Designing an antibody against a bacterial DUF4325 domain-containing protein

Our target, a DUF4325 domain-containing protein, has this sequence: MELKKILGSSLATNPKQGKSFFSSLNKAAKGSNEIEISFEGIELLSSAFLNESIGKFVMMFPDKESNVKFIYPSDQPIFETKVNDVLDNVKMGDKYDEWLENAQTH

Our starting antibody Fv, numbered sequentially along each chain, is: VH: QVQLVETGGGLVQPGGSLRLSCEASEIIISRHYMTWVRQAPGKGLEWVSLIKRDGSTDLSDSLKGRFTVSRDNSKNTMNLEMNSLRAGDTAVYYCARASPRPAWGMDVWGQGTTVTVSS VL: AIQLTQSPSSLSASVGDRVTITCQATHDVDLYLNWYQQKPGKAPKLLIYDVFTLHTGVPSRFSGSGFGTTFTFTISSLQPEDIATYFCHQTLSGPSIFGPGTKVEIK

The two are predicted to dock like this:
């Protein structure tokens, strides 16, 4: 999956884009056991976007995290750090607990 | 409602000590990064300290050795112990939650408690 | 440590005016920059995180832009309730540092 092509933009900074990419991840996960996400050509990457896309996907499907692979541009070493921080926070954060509680009340 | 309430402020002489407390409701403090931020009269915001989810702490370099941050999970409180107080420590002290969503922003603040260091 | 500056330190504008505040960092903070509003006698309130993203309940007249070392905060149409001091805040590394603030007043 090429993020730039899916977003139609080199800017991955909007939570709405994140929700849209989350839907694409769900579709890809139904068709394959392995998902490759490429950040090639992305110029800006925010935690807000990642939390609503990759973070939400791993939060809802923690058994599929090992099936997701990432390709980072060599000139953007901070992208890997951002993705790892988002994934670590999903595993340890009470944001996950709060999300589960809200879903159970509805 | 998520609320943070600071207590323990007051008037103290130079060289004295105070203990501030931040009590949380509707959130579990130990599941968040929690901070102390102070604001001297007519001045900007100054970060004081952080306590992480794992209980590890960080303090502003100028305050190390005088201030200690701690957490009591059974009372759902964060504390700031202030020793060897100086006139320059006069400020409103806020507790705040930092959350990864939103981007380690401080999205919940208390109303603050005032510390006055005066002879 | 990373230092932040803000310009201007204060400004006056009319209701309906576009207001722009600049924050400058001494080191590259990427997108790890947030904006806060503080009204007199009140605690700060988070407005914008990750440079661009409005916090829940923040009106759409507020916006942010920038990357790296230079960031802007904009109020597209100033309202009377926007009288406050605005702070930028970097979260890339500890200690997390606030800018000195910009006071916004109505003419």
């Amino acid at each position: 999956m090429e993020l730039k092509k899916i977003l139609g933009s080199s800017l991955a900074t909007n939570p709405k884009q994140g929700k849209s990419f989350f839907s694409s991840l769900n579709k890809a996960a139904k068709g394959s056991n392995e998902i490759e996400i490429s950040f090639e050509g992305i110029e800006l990457l925010s935690s807000a976007f990642l939390n609503e896309s990759i973070g939400k996907f791993v939060m809802m499907f923690p058994d599929k995290e090992s099936n997701v692979k990432f390709i980072y541009p060599s000139d953007q070493p901070i992208f890997e750090t951002k993705v790892n921080d988002v994934l670590d926070n999903v595993k340890m954060g009470d944001k996950y607990d709060e999300w589960l509680e809200n879903a159970q009340t509805h | 409602q998520v609320q943070l309430v600071e207590t323990g402020g007051g008037l103290v002489q130079p060289g004295g000590s105070l203990r501030l407390s931040c009590e949380a409701s509707e959130i579990i403090i130990s599941r968040h990064y929690m901070t102390w931020v102070r604001q001297a009269p007519g001045k900007g915001l100054e970060w004081v300290s952080l306590i992480k989810r794992d209980g590890s702490t960080d303090l502003s370099d100028s305050l190390k050795g005088r201030f200690t941050v701690s957490r009591d999970n059974s009372k759902n409180t964060m504390n700031l112990e202030m020793n060897s107080l100086r006139a320059g420590d006069t400020a409103v002290y806020y507790c705040a939650r930092a959350s990864p969503r939103p981007a380690w922003g401080m999205d919940v603040w208390g109303q603050g408690t005032t510390v006055t260091v005066s002879s | 440590a990373i230092q932040l500056t803000q310009s201007p330190s204060s400004l006056s504008a009319s209701v309906g005016d576009r207001v722009t505040i600049t924050c400058q960092a001494t080191h590259d903070v990427d997108l790890y920059l947030n904006w806060y509003q503080q009204k007199p006698g009140k605690a700060p309130k988070l407005l914008i995180y990750d440079v661009f993203t409005l916090h829940t309940g923040v009106p759409s007249r507020f916006s942010g832009s920038g990357f790296g070392t230079t960031f802007t905060f904009t109020i597209s149409s100033l309202q009377p309730e926007d009288i406050a001091t605005y702070f930028c805040h970097q979260t890339l590394s500890g200690p997390s540092i606030f800018g000195p603030g910009t006071k916004v007043e109505i003419k």

All the structures and binding outcomes here come from computation, and none is a laboratory measurement.

We begin with two replacements, VL Y32V and D50F. Y32 rests against target K82, while D50 touches target S46 and S47 and hydrogen bonds to the backbone of S47 and A48. The pair is computed to be strongly unfavorable, and no reliable pose emerges. Phenylalanine cannot make those hydrogen bonds, but either replacement could be responsible.

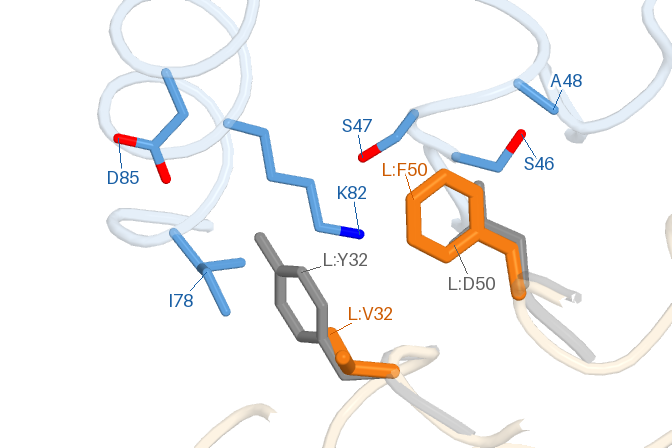
VL Y32V and D50F are overlaid on the earlier pose near target S46, S47, A48 and K82, with old side chains gray, new ones orange and target residues blue. Each close-up shows one of several predicted models, with close polar atoms joined by dashes; the text counts only contacts that most of the models share.

Next, VL Y32D alone puts an acid in place of the ring lying against target K82. This is predicted to diminish binding sharply, leaving the pose uncertain. An opposite charge looks attractive beside lysine, but the ring's broad surface probably matters more.

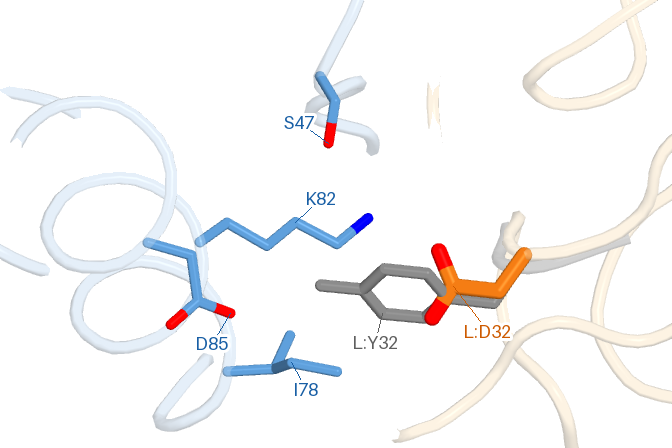
VL Y32D is shown with target I78, K82 and D85.

VL D30Y changes an aspartate that touches target I78 and forms a salt bridge with K82. The prediction is highly deleterious. We have no dependable pose, though losing the charge pair while adding bulk is a plausible cause.

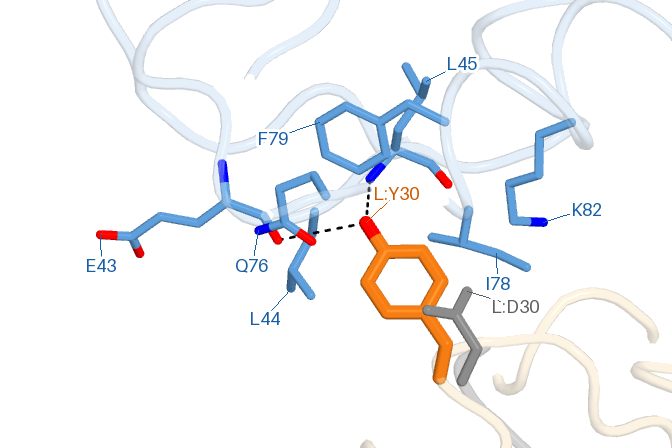
VL D30Y is shown with target I78, F79 and K82.

Now take VL L31T, where leucine sits against target S46. This candidate is computed to be unfavorable. Threonine hydrogen bonds to target K82, and VH R53 to the backbone of target N89, but VH H32 loses its bond to target D94 and VH W104 leaves N89. The new polar contacts apparently cannot repay the lost ones.

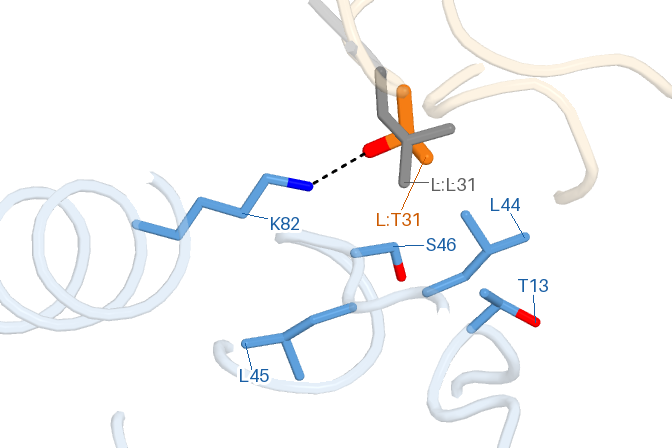
VL L31T is shown with target S46 and K82.

In CDR-H3, VH S99N and P102V replace residues with no persistent target contact. Together they are predicted to be beneficial, and this becomes the working design. Neither new residue holds onto the target either, so contacts offer no explanation. The loop's shape may change, but we cannot credit either replacement individually.

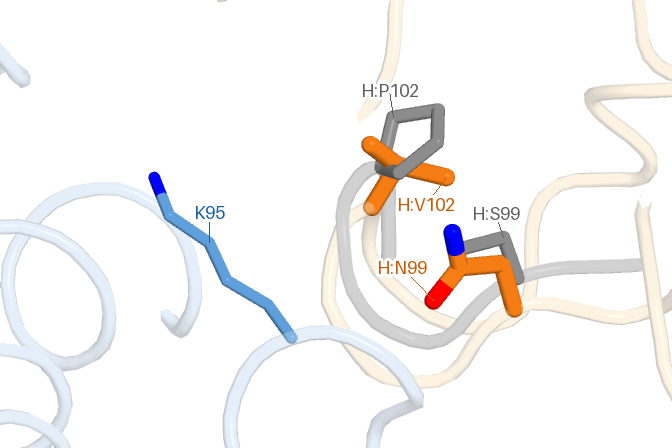
VH S99N and P102V are shown with target K95.

On that background, we combine VL L31T with T53L. L31 touches target S46, and T53 lies against target P15 and A48. The combination is predicted to be severely damaging, with no trustworthy pose. L31T was already unfavorable on the starting design; the larger leucine at 53 may add crowding, though it is never tested alone.

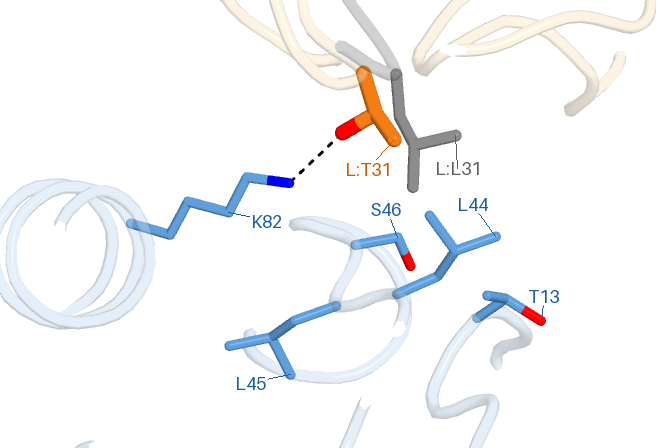
VL L31T, from the paired replacement, is shown with target S46 and K82.

Our next candidate carries VH R31F and R101P. R31 touches target D97, while R101 only grazes target N51, M59, N89 and V90. The result is computed to be unfavorable. The pose moves: F31 meets target M92, and P101 rests on N89 with a backbone hydrogen bond to N51. Removing positive charge near an acidic patch may hurt, but the replacements' effects cannot be separated.

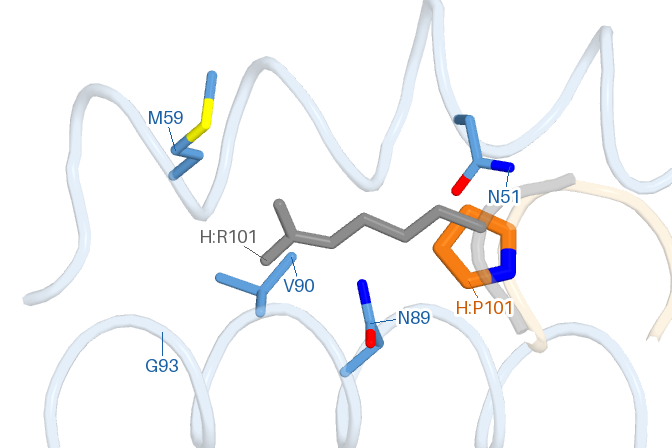
VH R101P is shown with target N51, M59, N89 and V90.

VH P100I replaces a proline that leans on target N89. It is predicted to diminish binding. Isoleucine keeps that contact and also reaches target D85, so touching more is no guarantee. Proline's restraint on the loop may be worth more than the added surface.

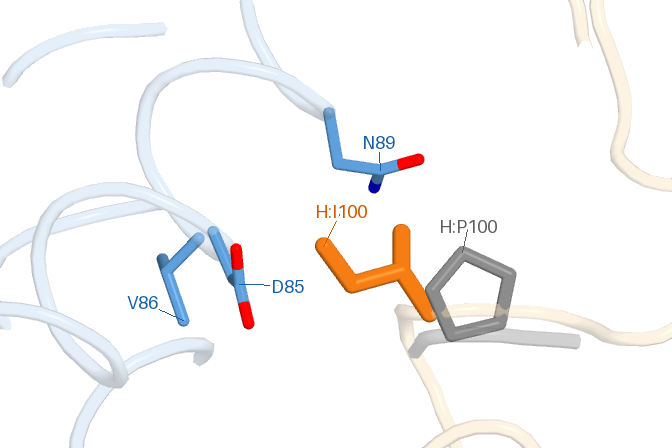
VH P100I is shown with target D85, V86 and N89.

With VL L31V, we shorten the side chain against target S46 while keeping it hydrophobic. The effect is predicted to be highly deleterious, and the pose is unresolved. Valine and threonine both branch close to the backbone, which suggests that leucine's reach and shape matter here.

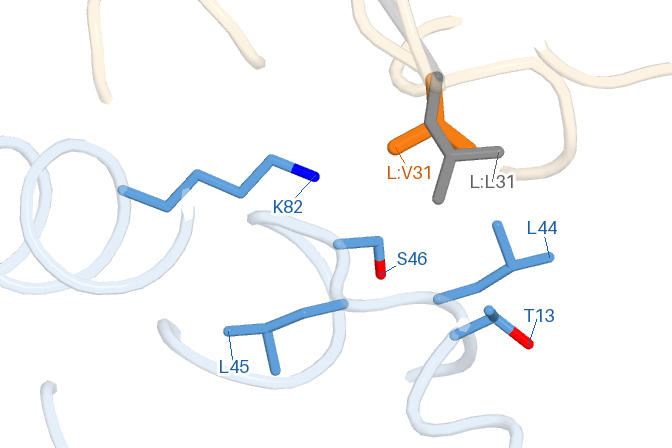
VL L31V is shown with target L44, L45 and S46.

VL D30S and Y32H together alter the salt bridge and the ring contact with target K82, along with D30's contact with target I78. This is computed to be very unfavorable, and no convincing pose forms. Serine lacks the charge and histidine has a smaller ring; either could weaken the hold on that lysine.

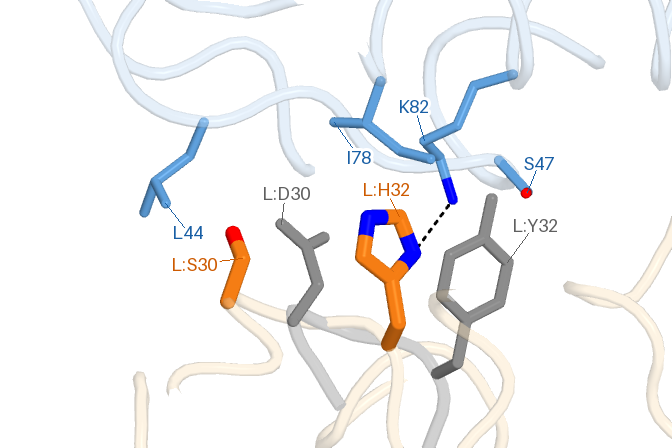
VL D30S and Y32H are shown with target I78 and K82.

In CDR-H2, VH R53P removes an arginine that currently hydrogen bonds to target N89. The replacement is predicted to boost binding, so we carry it into the working design. Proline makes no lasting target contact, leaving the gain unexplained by contacts. It may stiffen the loop usefully.

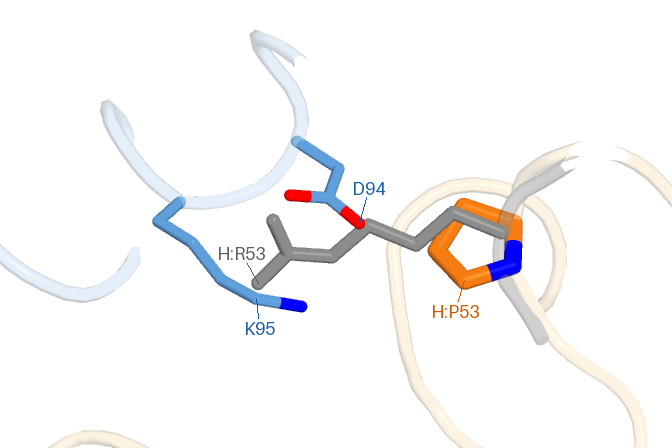
VH R53P is shown near target D94 and K95, with the earlier binder overlaid on the new pose.

VH N99K puts a positive charge at a position with no stable target contact. The model predicts this to be damaging. Lysine just brushes target D94, and VH H32 gains a hydrogen bond to target D97. These contacts do not explain the decline; perhaps asparagine supports the loop better.

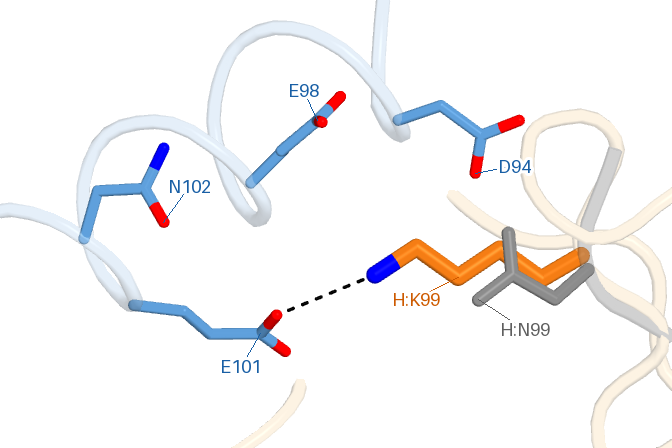
VH N99K is shown with target D94, E98 and E101.

VH R101G removes a side chain that only lightly touches target N51 and K95. Binding is predicted to diminish greatly. Glycine's backbone hydrogen bonds to N51, and the antibody shifts. VH P100 and W104 pick up target D85, and VL Y32 reaches target I78, but W104 loses target N89, VL D50 stops packing against target A48, and VL T53 leaves target P15. Arginine may therefore help position the whole interface.

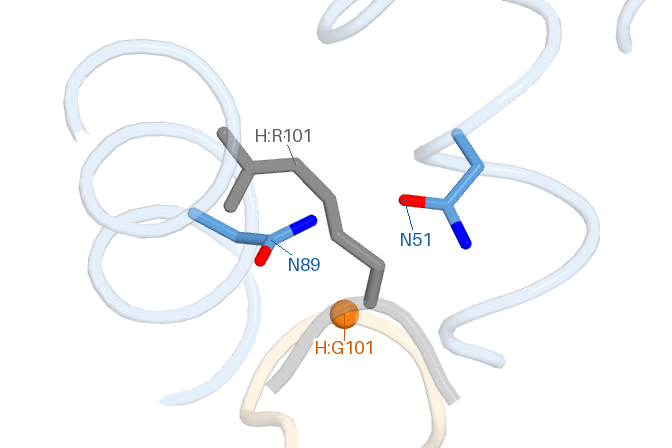
VH R101G is shown near target N51 and N89, with the earlier binder overlaid on the new pose.

VL Y32L exchanges the ring against target K82 for an aliphatic side chain. This is predicted to be deleterious. Leucine keeps no regular target contact, suggesting that hydrophobicity cannot substitute for tyrosine's long, flat shape.

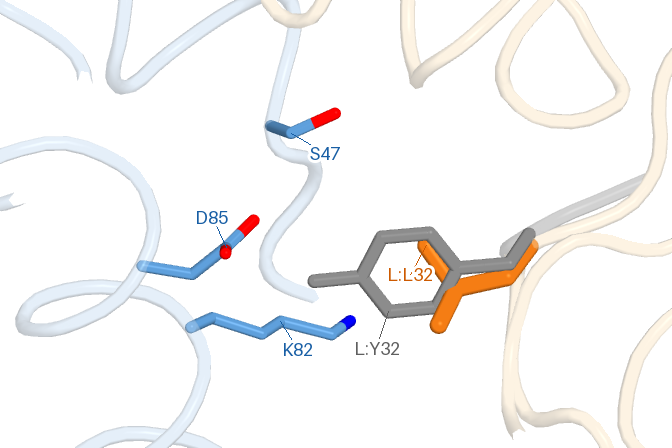
VL Y32L is shown with target S47, K82 and D85.

We then pair VH N99I, at a position without sustained target contact, with VL L31E, at the leucine touching target S46. The candidate is computed to be strongly unfavorable and has no well-defined pose. A charge may fit poorly in leucine's place, but both positions have proved sensitive, so the blame stays unassigned.

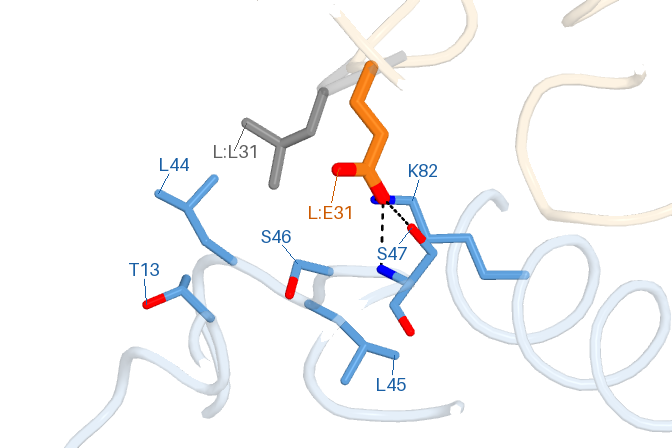
VL L31E is shown with target S46, S47 and K82.

In CDR-H1, VH I28T replaces an isoleucine that does not consistently touch the target. It is predicted to be advantageous and joins the working design. Threonine hydrogen bonds to target D94 through both its side chain and its backbone. VH R31 now nestles against target G93 with a bond between their backbones, and VH Y33 meets target N89. A small hydroxyl suits the aspartate and seems to help seat the whole loop.

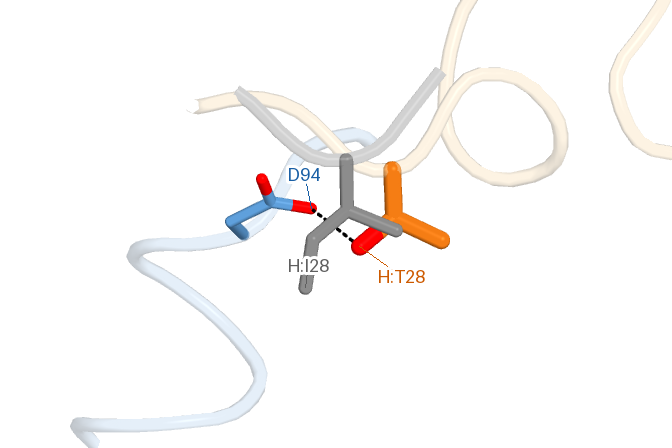
VH I28T is shown with target D94.

Now we restore an arginine with VH P53R and add VH R101F. P53 has no enduring target contact, whereas R101 lies against target N51 and M92 and hydrogen bonds to the backbone of V90 and M92. The pair is predicted to diminish binding. In a shifted pose, R53 touches target M92 and K95 and forms a salt bridge with E98, F101 contacts target N51 and W99, and VL F52 gains target L44. However, the bonds from VH T28 to target D94 and from VH R31 to target G93 disappear. That loss probably outweighs the gains, though neither replacement is isolated.

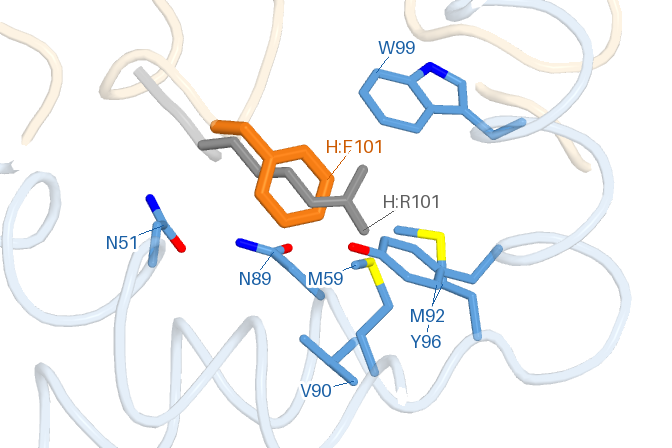
VH R101F is shown with target N51, V90, M92 and W99.

The best design overall thus carries VH I28T, R53P, S99N and P102V, with VL unchanged. It has a confidently modelled interface and is predicted to bind far better than the start.

Its sequence is: VH: QVQLVETGGGLVQPGGSLRLSCEASEITISRHYMTWVRQAPGKGLEWVSLIKPDGSTDLSDSLKGRFTVSRDNSKNTMNLEMNSLRAGDTAVYYCARANPRVAWGMDVWGQGTTVTVSS VL: AIQLTQSPSSLSASVGDRVTITCQATHDVDLYLNWYQQKPGKAPKLLIYDVFTLHTGVPSRFSGSGFGTTFTFTISSLQPEDIATYFCHQTLSGPSIFGPGTKVEIK

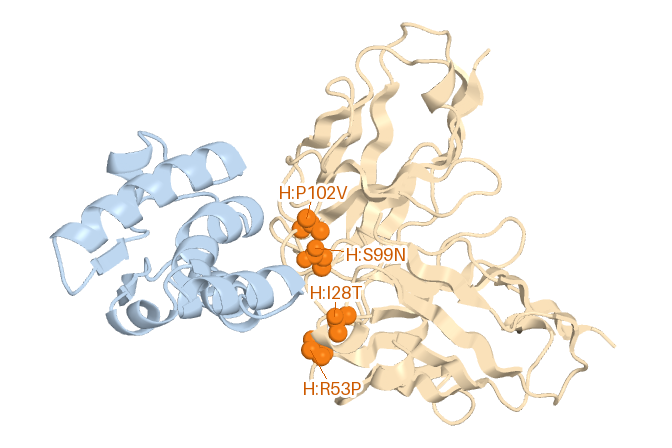
The final complex shows the target in pale blue and the binder in pale orange, with changed side chains as orange spheres.

So what does this target want? In VL, the predictions favor an acid at 30 and tyrosine at 32 around target K82, with leucine at 31 against target S46. Avoid smaller or charged substitutes at 31 and 32, and a bulky neutral residue at 30. VL D50 bonds to target S47 and A48, while VL Y49, F52, T53 and F67 cover target A48, T13, P15 and L44, although none of these is tested alone.

In VH, the predictions favor a small hydroxyl at 28 for target D94, proline at 100 against target N89, and arginine at 101 reaching the backbone of target V90 and M92. VH R31 pairs with target D97, H32 and Y33 cover target M92, and W104 engages target D85 and N89. Proline at 53 and the N99 and V102 pair are favored without steady contacts of their own. Avoid glycine at 101 and lysine at 99, and be wary of new contacts that come at the cost of the established pose.